Researcher: The binder covers a helix and the surrounding loops on its target, the negative regulator of beta-lactamase expression from Pseudomonadota.

The target sequence is: MPTALIAENIRHLVVHCADTPDEEALDARAIHDMHLGFGWHGIGYHWVICRDGTLQSGRPEYWVGAHVKGHNEISLGVCLIGRQNFTDAQMQTLKSLLTRWRKDYPQAEICGHCDFDYTDKTCPNFDVANWCVQHNISAKAEWI

The starting minibinder, of 82 residues, is: MKIISKEGKYLRIRPDSDEELLELIEKYLKEGFRILVVKVVDLDEFEDPDAPEIEPGYIAIFVLMFNPKTGEYVSLVHIRRR

Predicted structure:
Amino acid sequence: MPTALIAENIRHLVVHCADTPDEEALDARAIHDMHLGFGWHGIGYHWVICRDGTLQSGRPEYWVGAHVKGHNEISLGVCLIGRQNFTDAQMQTLKSLLTRWRKDYPQAEICGHCDFDYTDKTCPNFDVANWCVQHNISAKAEWI
Amino acid sequence: MKIISKEGKYLRIRPDSDEELLELIEKYLKEGFRILVVKVVDLDEFEDPDAPEIEPGYIAIFVLMFNPKTGEYVSLVHIRRR
Repeated sequence: MPTALIAENIRHLVVHCADTPDEEALDARAIHDMHLGFGWHGIGYHWVICRDGTLQSGRPEYWVGAHVKGHNEISLGVCLIGRQNFTDAQMQTLKSLLTRWRKDYPQAEICGHCDFDYTDKTCPNFDVANWCVQHNISAKAEWI
Repeated sequence: MKIISKEGKYLRIRPDSDEELLELIEKYLKEGFRILVVKVVDLDEFEDPDAPEIEPGYIAIFVLMFNPKTGEYVSLVHIRRR
């Protein structure tokens, strides 16, 4: 039985990368396969952005994800396929998604996976907060 | 090996050992598959609140293979102690 993600409790909108080769055009099914192999109920992210900019659903936003240890119950996650050199199409789709999420979750901050944890983690390999500023998206929660 | 699932053109396998992982990779390469991804994941860095807890100290070796002639995928997920 999937655990419900309570919309009012969401405090983080988290950007990840799959850390897969930039040249390989993978999608949500590949991530789902990997996470099933871990013994999980399937893909842990809520959304996946493919190399061509296609937005694919992962876990429904009303289910708790498996994407940021210790914070899954208060976060939504989007995963950019690739490792470091994301396509213009991917970044346009990310902008659209984060613009919608900013409106839907005014209480939440937008951040990268590396903003939660250990010093050696670099996912998604760009500064999400700075990227938001450059694209006129407020990364900070609008009210708390 | 344990077959986790087979759904259409997607076959998901958990090898029982490092040796079996290598044997399966070789088998599918000979059948015309290509390796798309080899990724090592530290399972201590992840959790699924709805899944059984995994003991500390394990990694997953993920190998995704694709046959361009048949459109088939094979995913190999080998769990082992770090």

Modeller: The structures are computed, so every binding effect is a prediction, not a measurement. Each step mutates the baseline, meaning the best binder so far.

Researcher: Binder Pro49, in a loop, rests against target Val64 and Asn72. How does Pro49Ser affect binding strength?

Modeller: Predicted strength decreases, so proline stays. Serine only grazes target Thr3 and Val64. The proline ring probably supplies both packing and loop rigidity.

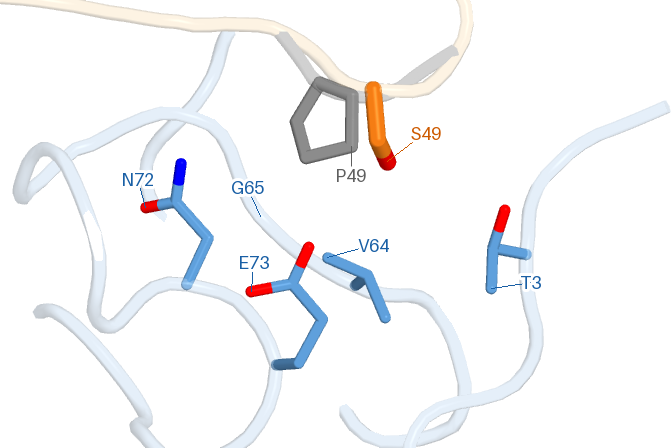
Pro49Ser, with the old side chain gray, the new one orange, and target residues including Thr3, Val64 and Asn72 blue. Dashes in these pictures mark polar contacts in a single prediction; the text counts only contacts that most of the models share.

Researcher: On binder strand 3, Lys39 hydrogen-bonds to the backbone of target Ala18. Is Lys39His likely to strengthen binding?

Modeller: No, it is predicted to be neutral, and lysine stays. Histidine keeps the bond and meets target Asp19, Thr20 and Met34. Losses elsewhere, including binder Glu45's salt bridge to target Lys121, may offset that.

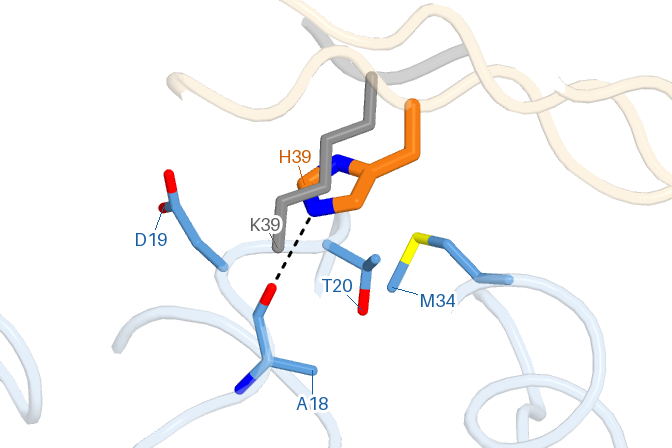
Lys39His beside target Ala18, Asp19, Thr20 and Met34.

Researcher: The binder's loop residue Glu47 lies against target Lys69 and hydrogen-bonds with Gly70 and Asn72. What does Glu47Lys do to the interaction?

Modeller: It loosens the modelled interaction and is dropped. Lysine loses those contacts, merely brushing target Trp40, Ala66 and Asn72. A positive charge probably sits poorly beside target Lys69.

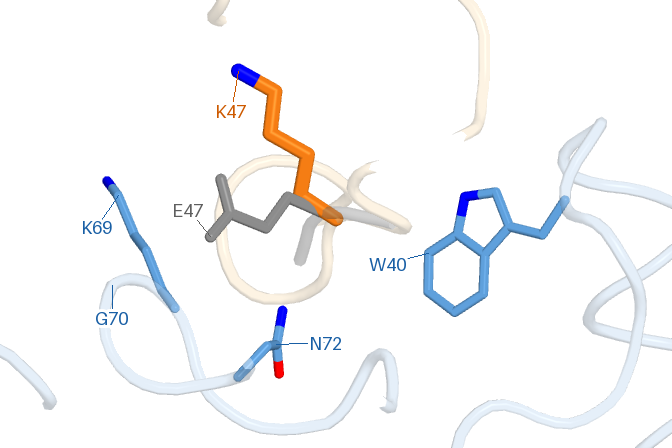
Glu47Lys with target Trp40, Lys69, Gly70 and Asn72.

Researcher: Phe62, on binder strand 4, touches Met34 in the target helix. True or false: Phe62Trp changes binding very little.

Modeller: False; predicted binding improves, and Trp62 joins the baseline. It keeps target Met34 and also reaches Ala30, suggesting that the larger ring covers the helix better.

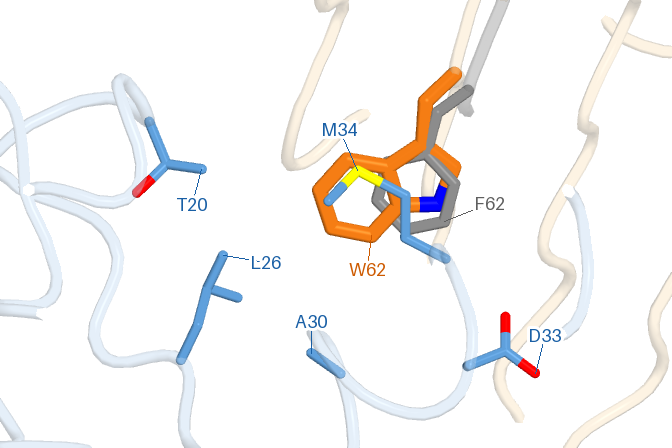
Phe62Trp near target Ala30, Asp33 and Met34.

Researcher: Binder Asp50, in the loop, contacts target Pro2 and hydrogen-bonds with Thr3 and His41. What is the impact of Asp50Tyr?

Modeller: Computed binding strength is essentially unaffected, so aspartate remains. Tyrosine lies against target Pro2, His41, Arg59, Trp63 and Val64, and bonds to the Thr3 and Val64 backbones. The added contact may only repay the hydrogen bonds given up.

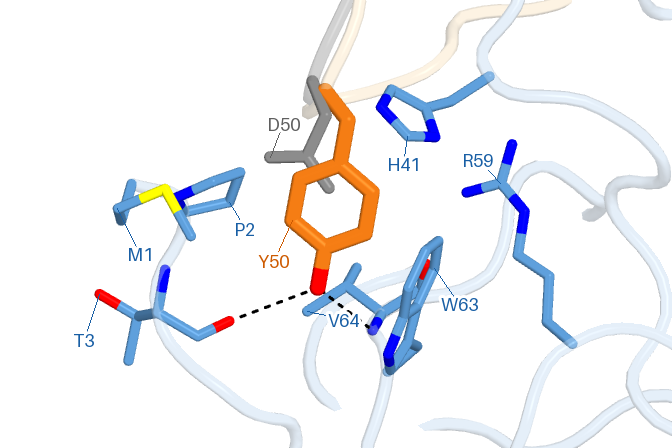
Asp50Tyr among target Pro2, Thr3, His41, Arg59, Trp63 and Val64.

Researcher: The binder's Leu36, on strand 3, leans on target Glu24. Is Leu36His likely to strengthen binding?

Modeller: No, it is expected to weaken it, so leucine is kept. Histidine still touches target Glu24, while binder Val37 loses target Pro21. That small change does not clearly explain the result.

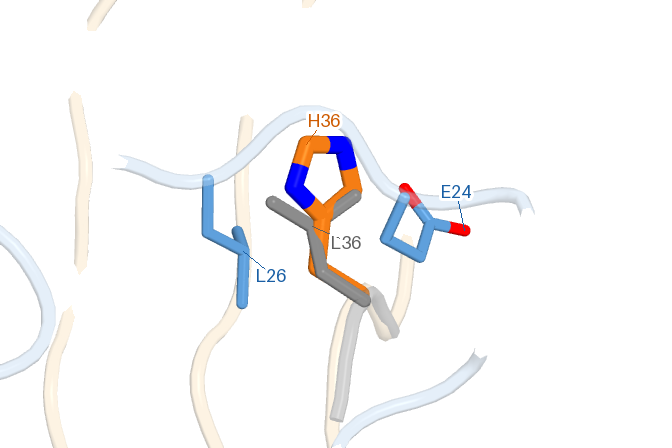
Binder Leu36His beside target Glu24 and Leu26.

Researcher: Arg12, on binder strand 2, forms a salt bridge with target Asp33 and touches the target's Leu36. What does Arg12Tyr do?

Modeller: Nothing notable; the predicted interaction holds, and the baseline is unchanged. Tyrosine rests on target Leu36 and Gly37 and hydrogen-bonds to their backbones, plausibly compensating for the lost bridge.

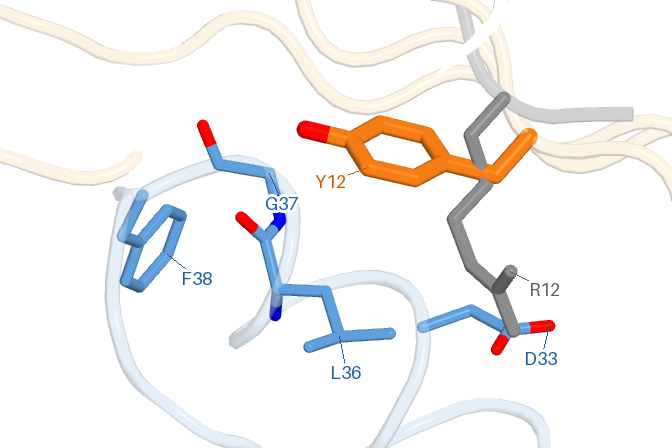
Arg12Tyr with target Asp33, Leu36, Gly37 and Phe38.

Researcher: In the binder loop, Phe46 contacts target Trp40 and His113. True or false: Phe46Val makes little difference.

Modeller: False; modelled binding improves, and Val46 is carried forward. Valine touches only target Trp40, but binder Glu47 now bonds to target Asn72 through its side chain, and binder Pro49 regains contact with that residue. Removing the bulky ring may let the loop settle better.

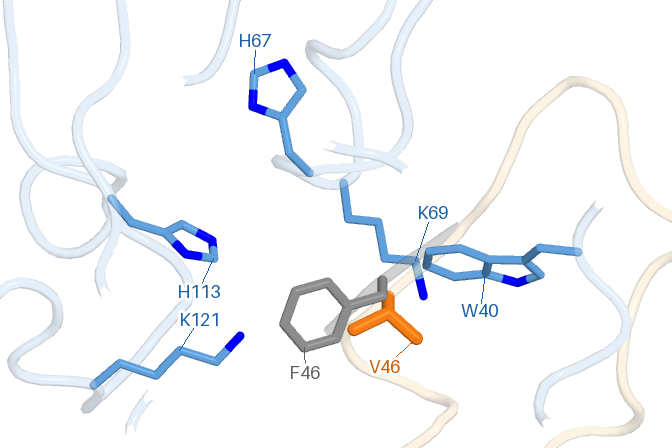
Phe46Val near target Trp40, His67, Lys69 and His113.

Researcher: Binder Glu47 now touches target Lys69 and bonds to Asn72 and the Gly70 backbone. How does Glu47Ile affect binding strength?

Modeller: It decreases in the prediction, so glutamate stays. Isoleucine still meets target Lys69, and its backbone bonds to Asn72. Its side chain cannot make glutamate's hydrogen bonds, which probably accounts for the decline.

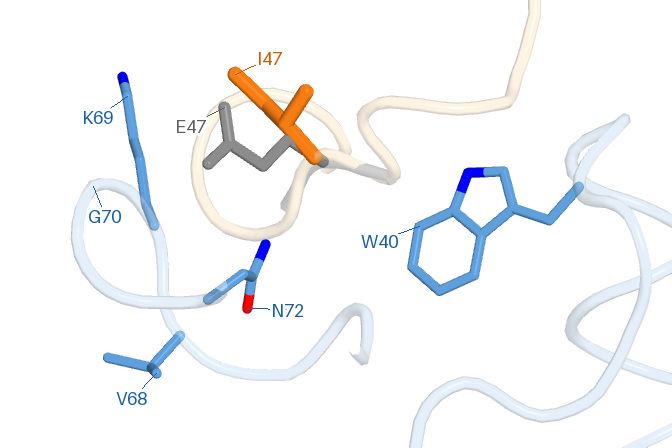
Glu47Ile beside target Lys69, Gly70 and Asn72.

Researcher: Binder Val46 sits against target Trp40. Is Val46Glu likely to strengthen binding?

Modeller: No, the prediction is about neutral, and valine remains. Glutamate keeps target Trp40 and adds a salt bridge to Lys121, whose benefit may be spent on stripping water from the charges.

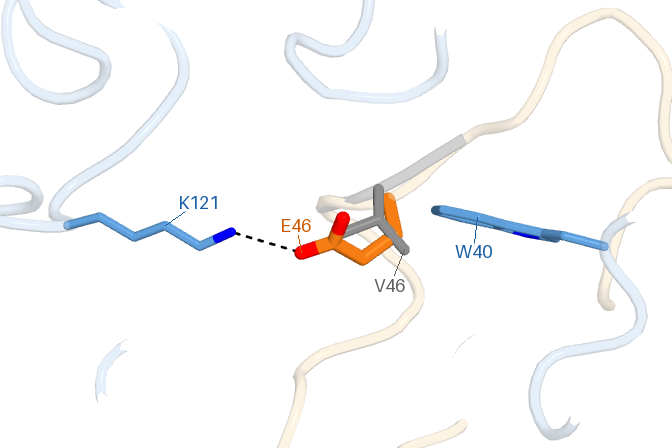
Val46Glu with target Trp40 and Lys121.

Researcher: Glu7, on binder strand 1, pairs with the charge of target Arg29. What does Glu7Asp do to the interaction?

Modeller: The computed interaction holds steady, so Glu7 stays. Aspartate preserves the salt bridge and also rests against target Arg29, suggesting that either acid is long enough.

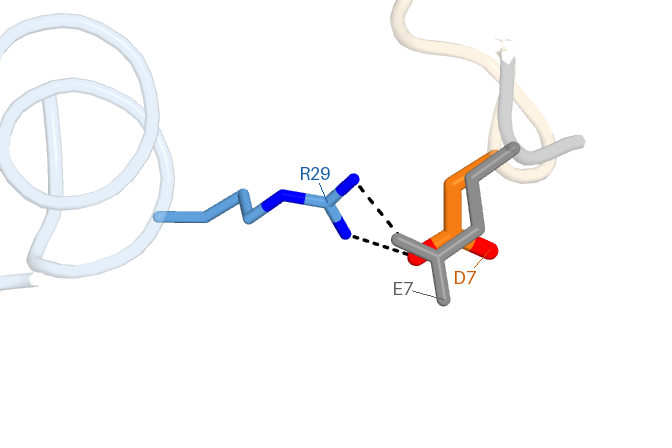
Glu7Asp beside target Arg29.

Researcher: Back to binder Glu47 and its target partners Lys69, Gly70 and Asn72. True or false: Glu47Leu changes binding very little.

Modeller: False; predicted binding deteriorates sharply, and the mutation is dropped. Leucine makes only a bond from its backbone to target Asn72. Losing the Lys69 contact as well as both side-chain hydrogen bonds may be why it costs more than isoleucine.

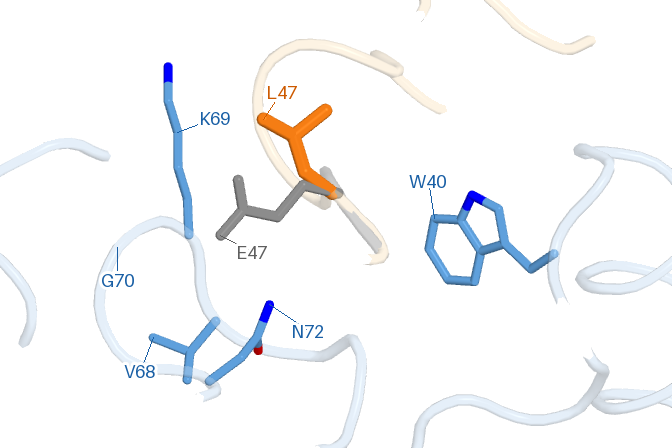
Glu47Leu near target Lys69, Gly70 and Asn72.

Researcher: With binder Val46 still against target Trp40, what is the impact of Val46Asp?

Modeller: Expected binding strength decreases, so valine stays. Aspartate touches target Trp40 and bridges to Lys121, just as glutamate does, so these contacts don't explain the difference. Perhaps the shorter side chain holds its charge in a less favorable spot.

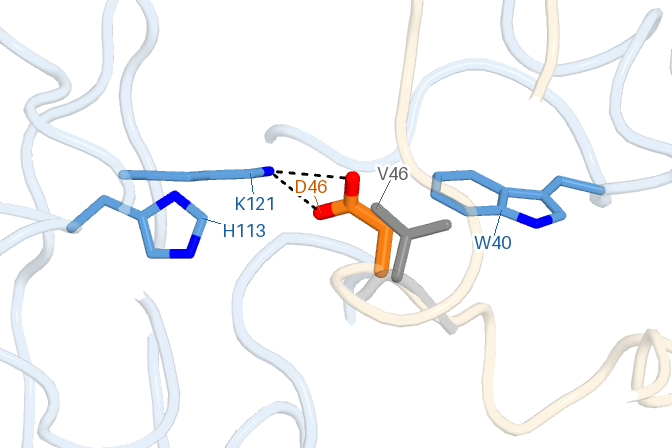
Val46Asp with target Trp40, His113 and Lys121.

Researcher: Binder Trp62 covers target Ala30 and Met34. Is Trp62Tyr likely to strengthen binding?

Modeller: No, it is modelled as roughly neutral, and tryptophan is retained. Tyrosine keeps target Met34 and trades Ala30 for a hydrogen bond to Asp33. Both rings seem to offer something extra over phenylalanine.

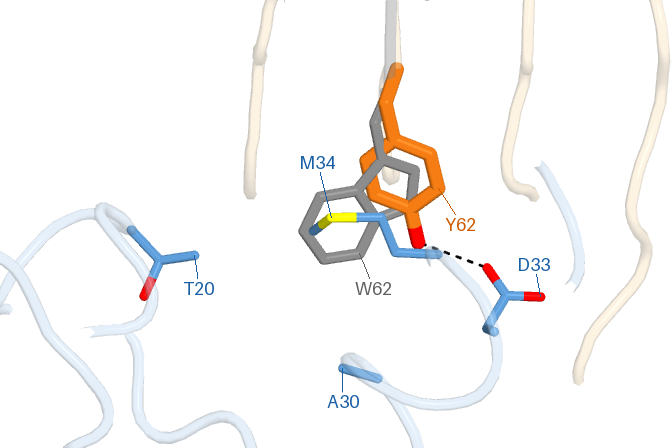
Trp62Tyr beside target Ala30, Asp33 and Met34.

Researcher: Binder Arg12 still bridges to target Asp33 and touches target Leu36, and in this baseline lies near target Arg29. What does Arg12Val do?

Modeller: It tightens the predicted interaction, and Val12 enters the baseline. Valine rests on target Asp33, while binder Ile4 gains target Leu36 and binder Ile79 gains target Phe38. Relief of repulsion from Arg29 may help. However, tyrosine also removes the charge and is neutral on an earlier baseline, so valine's compact shape probably matters too.

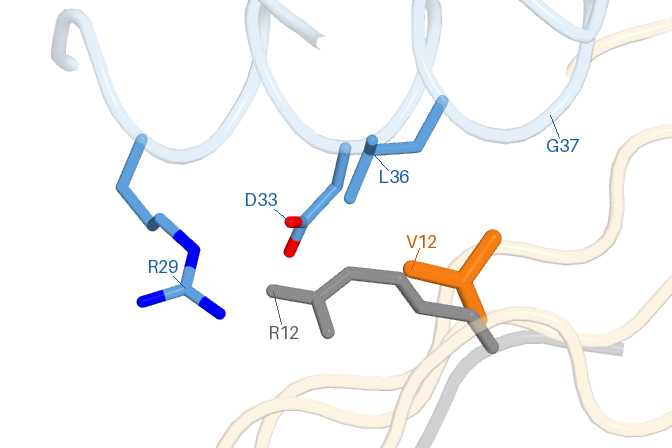
Arg12Val among target Arg29, Asp33, Leu36 and Gly37.

Researcher: Ile79, on binder strand 5, now contacts target Phe38. True or false: Ile79Val changes binding very little.

Modeller: True, as predicted, and isoleucine stays. Valine only skims target Gly37, while binder Arg14 gains a hydrogen bond to the backbone of target Phe38, possibly balancing the lost packing.

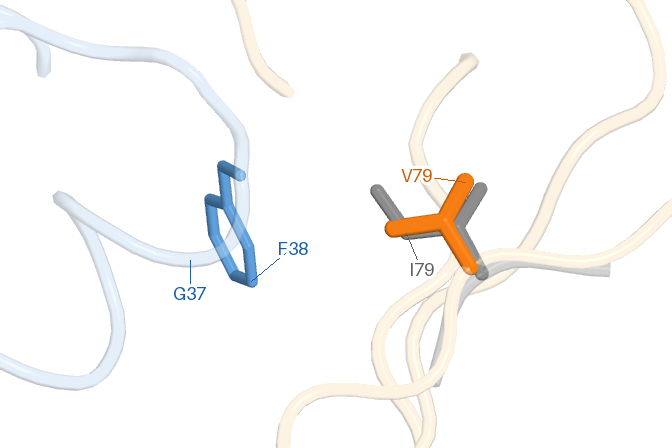
Ile79Val near target Gly37 and Phe38.

Researcher: Which variant ranks best overall?

Modeller: The one combining Arg12Val, Phe46Val and Phe62Trp. Its predicted binding is far better than the starting design's, and its interface is modelled with confidence.

Its sequence is: MKIISKEGKYLVIRPDSDEELLELIEKYLKEGFRILVVKVVDLDEVEDPDAPEIEPGYIAIWVLMFNPKTGEYVSLVHIRRR

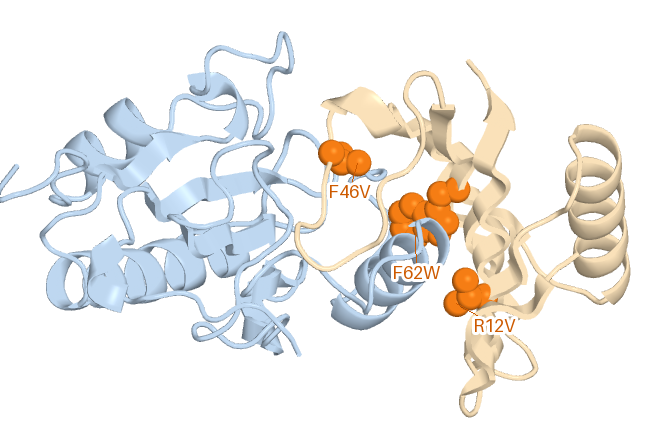
The whole final complex, with the target pale blue, the binder pale orange, and the changed side chains Val12, Val46 and Trp62 as orange spheres.

Researcher: What does this target want from a binder?

Modeller: The predictions favor a closely fitted binder loop against the target's loops. Binder Glu47 is central, engaging target Lys69, Gly70 and Asn72, and Pro49 is preferred to serine. At binder position 46, valine or glutamate suits target Trp40.

Over the target helix, they favor tryptophan or tyrosine at binder position 62, against Met34, and a compact valine at position 12, against Asp33. Either acid at binder position 7 pairs with target Arg29. Binder Val41, Leu43, Ala60, Val77 and Ile79 form a nonpolar patch around target Phe38, though only position 79 is varied here.

The predictions argue against lysine, isoleucine and especially leucine at binder position 47, phenylalanine or aspartate at 46, and histidine in place of the binder's Leu36. They also caution against choosing a side chain just for added contacts or a salt bridge, since several such mutations bring no predicted gain.